Q: The target is a retroviral-like aspartic protease from the DPANN group: MPITFRYKKINRPAPLEPIHAPAIPITLIGRKEKLDVIALVDSGADVSAISKDLADILGVDLAGKQEEVVGIGGKVPSVRTRIDASIRNAHERYTFTLNVMVVLDEKIEFGILLGRRDFFENFDVTFRENEEKIILKKVPPRHDAVMRI

The starting nanobody, numbered sequentially along its chain, is: QVQLVESGGGLVQAGGSLRLSCAASGRTDSISRAGWFRQAPGKEREFVAAIKRRSDRTYYADSVKGRFTISRDNAKNTVYLQMNSLKPEDTAVYYCAANDSDDKNKGTWTPRYWGQGTQVTVSS

A: All structures and effects described here are a model's predictions, plausible but unconfirmed by experiment.

Q: What happens with Ser55Ala in CDR2 and Gly107His in CDR3?

A: The pair is expected to reduce affinity. In the parent, Ser55 hydrogen-bonds to target Glu109, and Gly107 makes backbone hydrogen bonds with target Gly59 and Val60. Alanine lacks the hydroxyl and histidine adds bulk, but with no reliable pose, neither can be singled out.

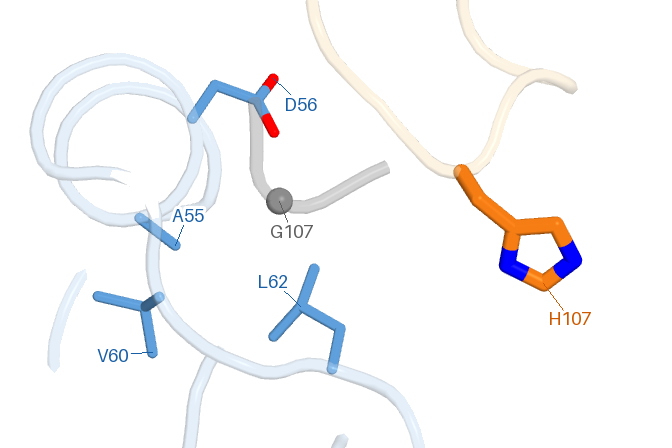
Gly107His, overlaid on the parent's pose near target Asp56, Val60 and Leu62, with the old residue gray, the new orange and the target blue. The close-ups each come from a single predicted structure, whose polar contacts are dashed; a bond that most other predictions lack is treated as absent in the text.

Q: And Arg33Ser in CDR1, with Arg54Gln and Gly107Tyr?

A: This candidate is predicted to be a weaker binder, and its placement is uncertain. Serine cannot keep Arg33's salt bridges to Asp53 and Asp56 on the target's helix, and tyrosine may crowd the backbone contact at 107. Arg54 only grazes the target.

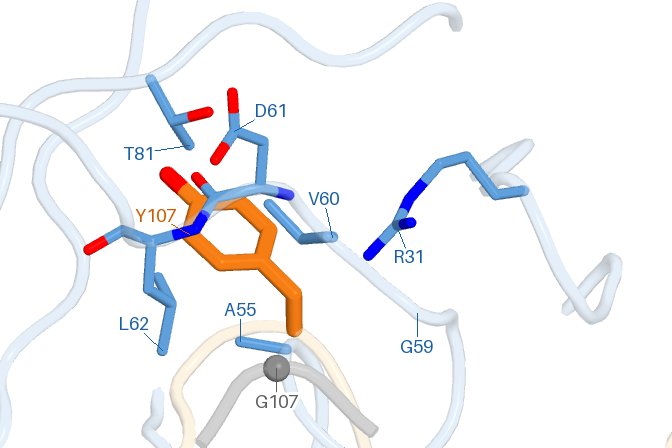
Gly107Tyr, overlaid on the parent's pose near target Gly59, Val60 and Leu62.

Q: What about Lys104Tyr alone, in CDR3?

A: It is predicted to be deleterious. Lys104 only brushes target Lys52, and the candidate has no dependable pose, so the contacts do not explain the loss.

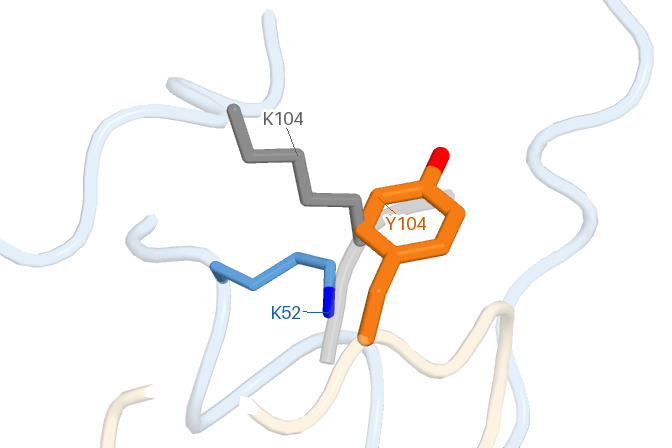
Lys104Tyr, overlaid on the parent's pose beside target Lys52.

Q: How do Arg57Gln and Gly107Arg fare?

A: Together they are expected to enhance affinity, and this candidate becomes the parent. The pose shifts: Arg107 hydrogen-bonds to the backbone of target Leu62 and Gly64 and lies against Val79, while Gln57 gives up arginine's contacts with target Phe110. Binder Arg33 also loses its salt bridge to target Asp53. The long arginine at 107 may supply a new anchor, though neither swap is isolated.

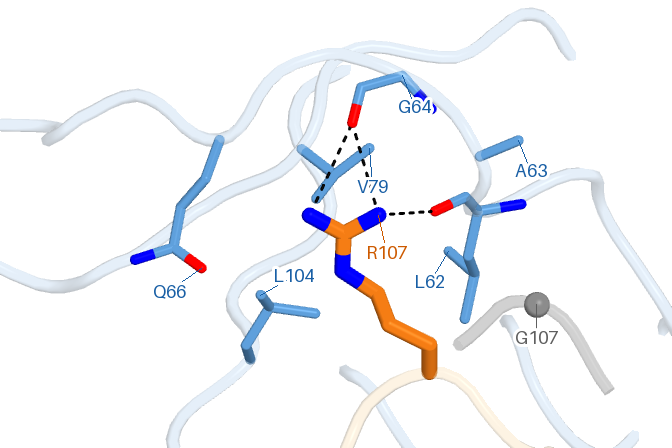
Gly107Arg near target Leu62, Gly64 and Val79, with the old binder overlaid on the new pose.

Q: What does Arg33Leu do to that parent?

A: It is predicted to weaken binding. Leucine rests against target Asp53 and Ile57 but forfeits the salt bridge to target Asp56, and binder Tyr59 loses its hold on Asp53. In this setting, the hydrophobic contact apparently does not repay the polar ones.

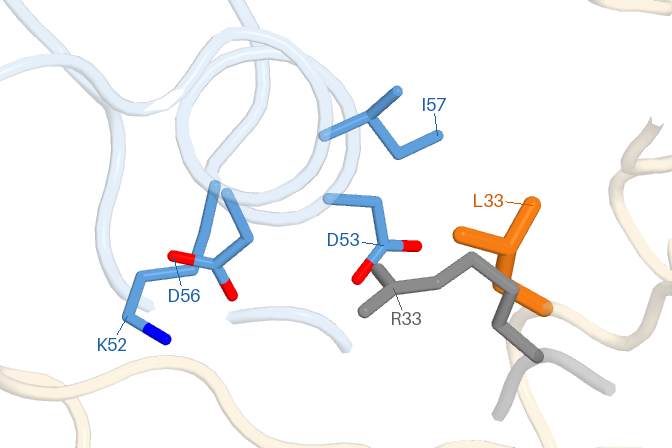
Arg33Leu beside target Asp53, Asp56 and Ile57.

Q: And reverting position 107 with Arg107Gly?

A: Affinity is expected to fall sharply. Glycine has no side chain to reach target Leu62, Gly64 or Val79, and no clear pose remains. This parent seems to depend on the arginine.

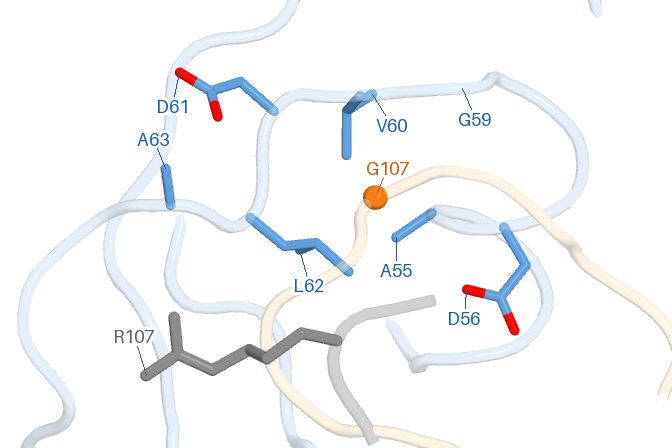
Arg107Gly, overlaid on the parent's pose near target Val60, Leu62 and Ala63.

Q: Suppose Arg33Leu comes with Lys52Arg and Ser55Asp?

A: The combination is predicted to be strongly deleterious. In the parent, binder Arg33 and Lys52 pair with target Asp56 and Asp53, and Ser55's backbone bonds to target Glu109. Removing a positive charge and adding a negative one may suit this acidic patch poorly, but the candidate's pose is too uncertain to tell.

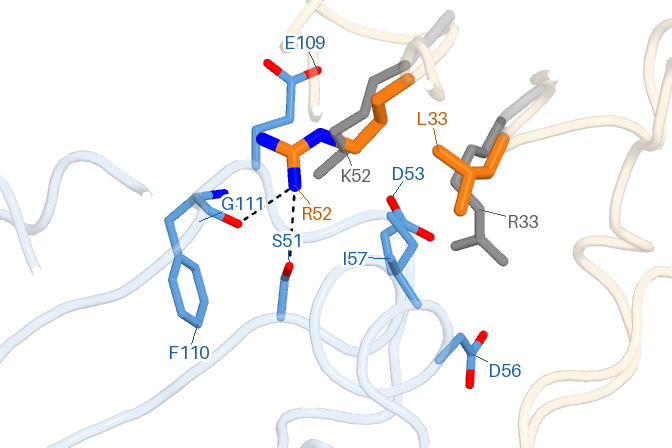
Lys52Arg and Arg33Leu near target Asp53, Asp56 and Glu109.

Q: What of Arg54Tyr with Thr108Tyr?

A: A much weaker binder is expected. The parent's Arg54 lies against target Glu109 and bonds to it through its own backbone, while Thr108's backbone bonds to target Lys52. The rings might disturb these close approaches, though there is no trustworthy pose to show it.

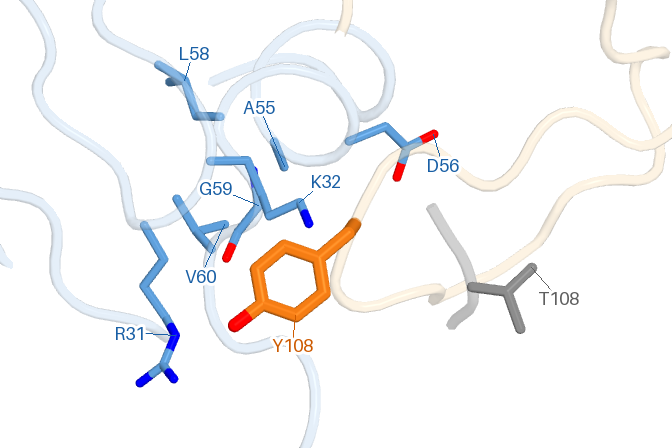
Thr108Tyr, overlaid on the parent's pose near target Lys32, Asp56 and Gly59.

Q: How about Arg33Leu, Ser101Arg and Arg107Gly together?

A: They are predicted to strengthen binding, and all three carry forward. The pose shifts again, with Leu33 against target Asp53 and Ile57 and Gly107's backbone bonded to target Asp56. Binder Asp56 and Thr108 gain hydrogen bonds to target Asn11 and Lys32, respectively. Arg101, like the serine before it, contributes little direct contact. Two of these swaps are unfavorable alone, so the gain probably comes from the new arrangement as a whole.

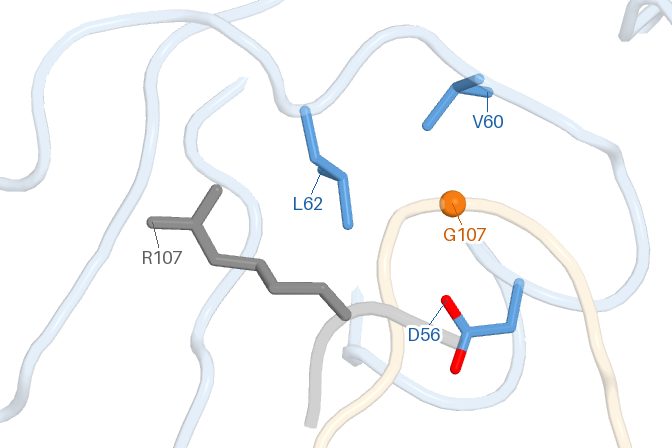
Arg107Gly near target Asp56, Val60 and Leu62, with the old binder overlaid on the new pose.

Q: What follows from Asp29Leu and Ser32Phe in CDR1?

A: They are expected to reduce affinity. Phe32 trades serine's hydrogen bond to target Glu106 for packing against Glu106 and Lys107, while position 29 has no lasting contact either way. Binder Tyr59 also loses contact with target Leu35, and Thr108 stops packing against target Lys32.

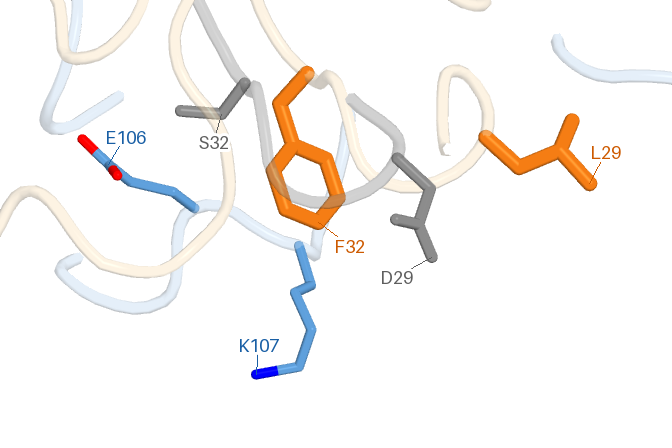
Ser32Phe and Asp29Leu, shown with target Glu106 and Lys107.

Q: And Lys52Asn, Asn105Asp and Gly107Ser?

A: Binding is predicted to weaken greatly. Asn52 replaces the salt bridge to target Asp53 with a hydrogen bond. Asp105 loses asparagine's bond to target Asp56, plausibly through charge repulsion, and Ser107 loses glycine's backbone bond to the same residue. The pose moves, and any of the three could contribute.

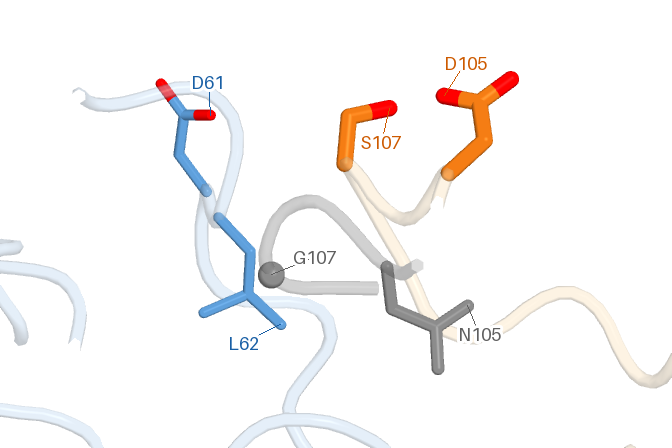
Gly107Ser and Asn105Asp, shown with target Asp61 and Leu62, with the old binder overlaid on the new pose.

Q: What does Ser32Phe do by itself?

A: It is predicted to be beneficial, and it joins the parent. The ring packs against target Glu106 in place of the hydrogen bond, perhaps covering more surface. Binder Gln57 gains a bond to the backbone of target Ile38, and binder Asp100 a salt bridge to target Lys52. This points to Asp29Leu as the liability in the earlier pair, though its contacts give no reason.

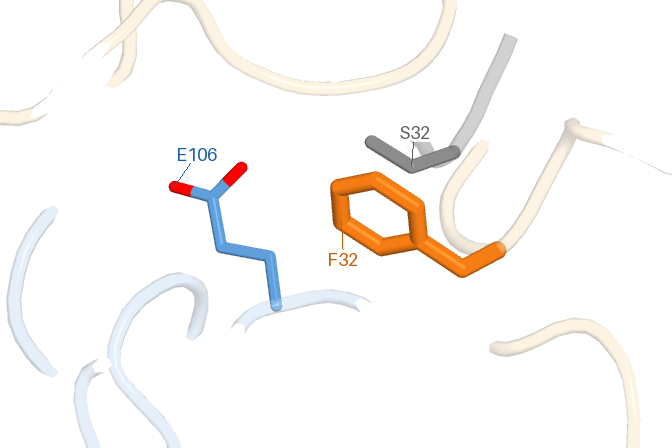
Ser32Phe beside target Glu106.

Q: What about Lys52Asn with Asn99Lys and Thr108Gly?

A: This is expected to be a far weaker binder. Asn52 loses lysine's contacts with target Asp53 and Glu109, and Gly108 hardly reaches target Lys32, where threonine packs. Lys99 gains salt bridges to target Asp56 and Glu106, but sits near the target's positive Lys52, which loses its bridge to binder Asp100.

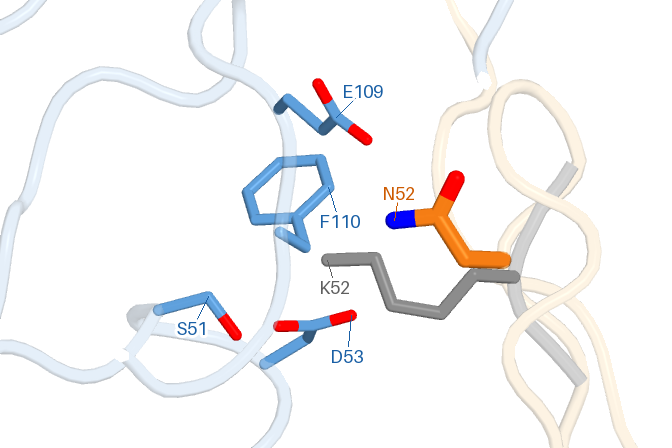
Lys52Asn near target Asp53 and Glu109.

Q: And Lys52Asn alone?

A: A large drop in affinity is predicted. Asparagine hydrogen-bonds to target Asp53, but the salt bridge and the packing on target Glu109 disappear, as do the binder's bonds to target Asn11 and Ile38. Lysine's charge and reach probably help seat all of CDR2.

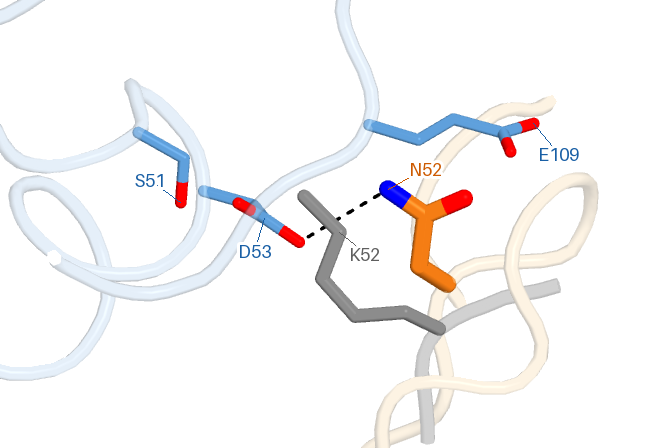
Lys52Asn with target Ser51, Asp53 and Glu109.

Q: How do Arg53Ser, Ser55Tyr and Thr58Ile fare in CDR2?

A: They are predicted to be highly deleterious. The original residues only skim target Glu109, Asn11 and Asp36, and the candidate finds no convincing pose. The contacts leave this unexplained, though the loop's shape may be disturbed.

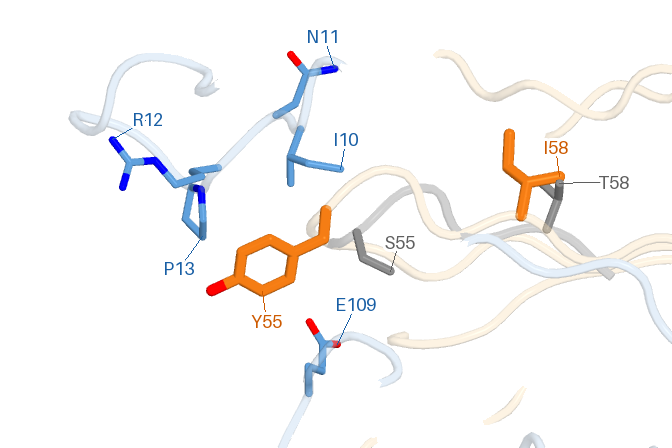
Ser55Tyr and Thr58Ile, shown with target Asn11, Pro13 and Glu109.

Q: What about Lys52Asn with just Thr108Gly?

A: The pair is expected to weaken binding, though less than Lys52Asn alone. Asn52 again offers only a hydrogen bond to target Asp53, Gly108 gives up packing on target Lys32, and Gly107 loses its bond to target Asp56. A new salt bridge from binder Arg54 to target Glu109 may partly compensate.

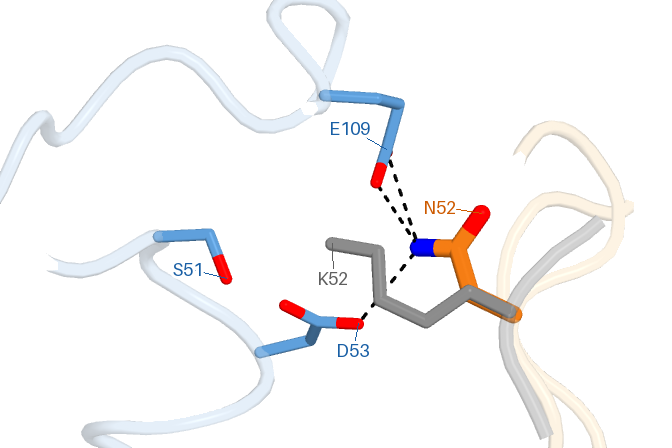
Lys52Asn beside target Asp53 and Glu109.

Q: Which design is best overall?

A: The one carrying Ser32Phe, Arg33Leu, Arg57Gln and Ser101Arg, with glycine restored at 107. It is expected to be a much stronger binder than the starting design, and its interface is predicted with confidence.

Its sequence is: QVQLVESGGGLVQAGGSLRLSCAASGRTDSIFLAGWFRQAPGKEREFVAAIKRRSDQTYYADSVKGRFTISRDNAKNTVYLQMNSLKPEDTAVYYCAANDRDDKNKGTWTPRYWGQGTQVTVSS

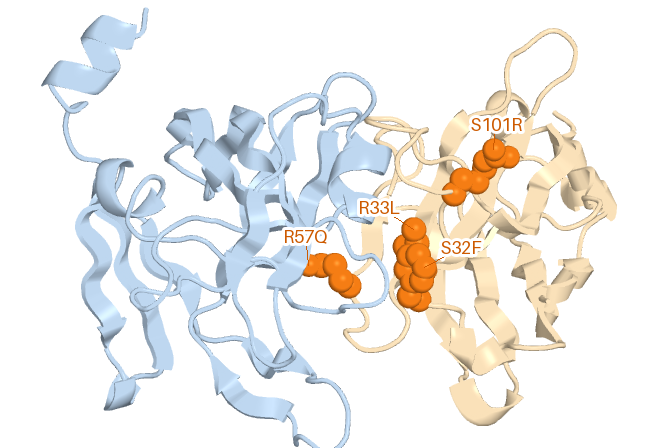
The final complex, with the target pale blue, the binder pale orange and side chains that differ from the start as orange spheres.

Q: What does this target want from a binder?

A: The predictions favor a close fit around the target's helix from Lys52 to Ile57. The clearest requirement is a long, positive side chain at binder position 52, where lysine pairs with target Asp53. Leu33 also rests on Asp53, while binder Phe47, Tyr59 and Trp109 surround target Ile57 with aromatic rings, and Tyr59 extends to Leu35, Val37 and Leu54. In this pose, glycine at 107 bonds through its backbone to target Asp56.

Around that core, the predictions favor an aromatic ring at 32 against target Glu106. Binder Asp56 and Gln57 supply hydrogen bonds to target Asn11 and Ile38, and binder Asp62, Lys65 and Asp100 complement the charges of target Lys34, Asp36 and Lys52, respectively.

They disfavor asparagine at 52, leucine at 29 alongside Phe32, and tyrosine at 104 in the starting design. Tyrosines at 54, 55, 107 and 108 also fare poorly, though only in combinations. Positions 33 and 107 need judging in context, since their preferred side chains appear to change with the pose.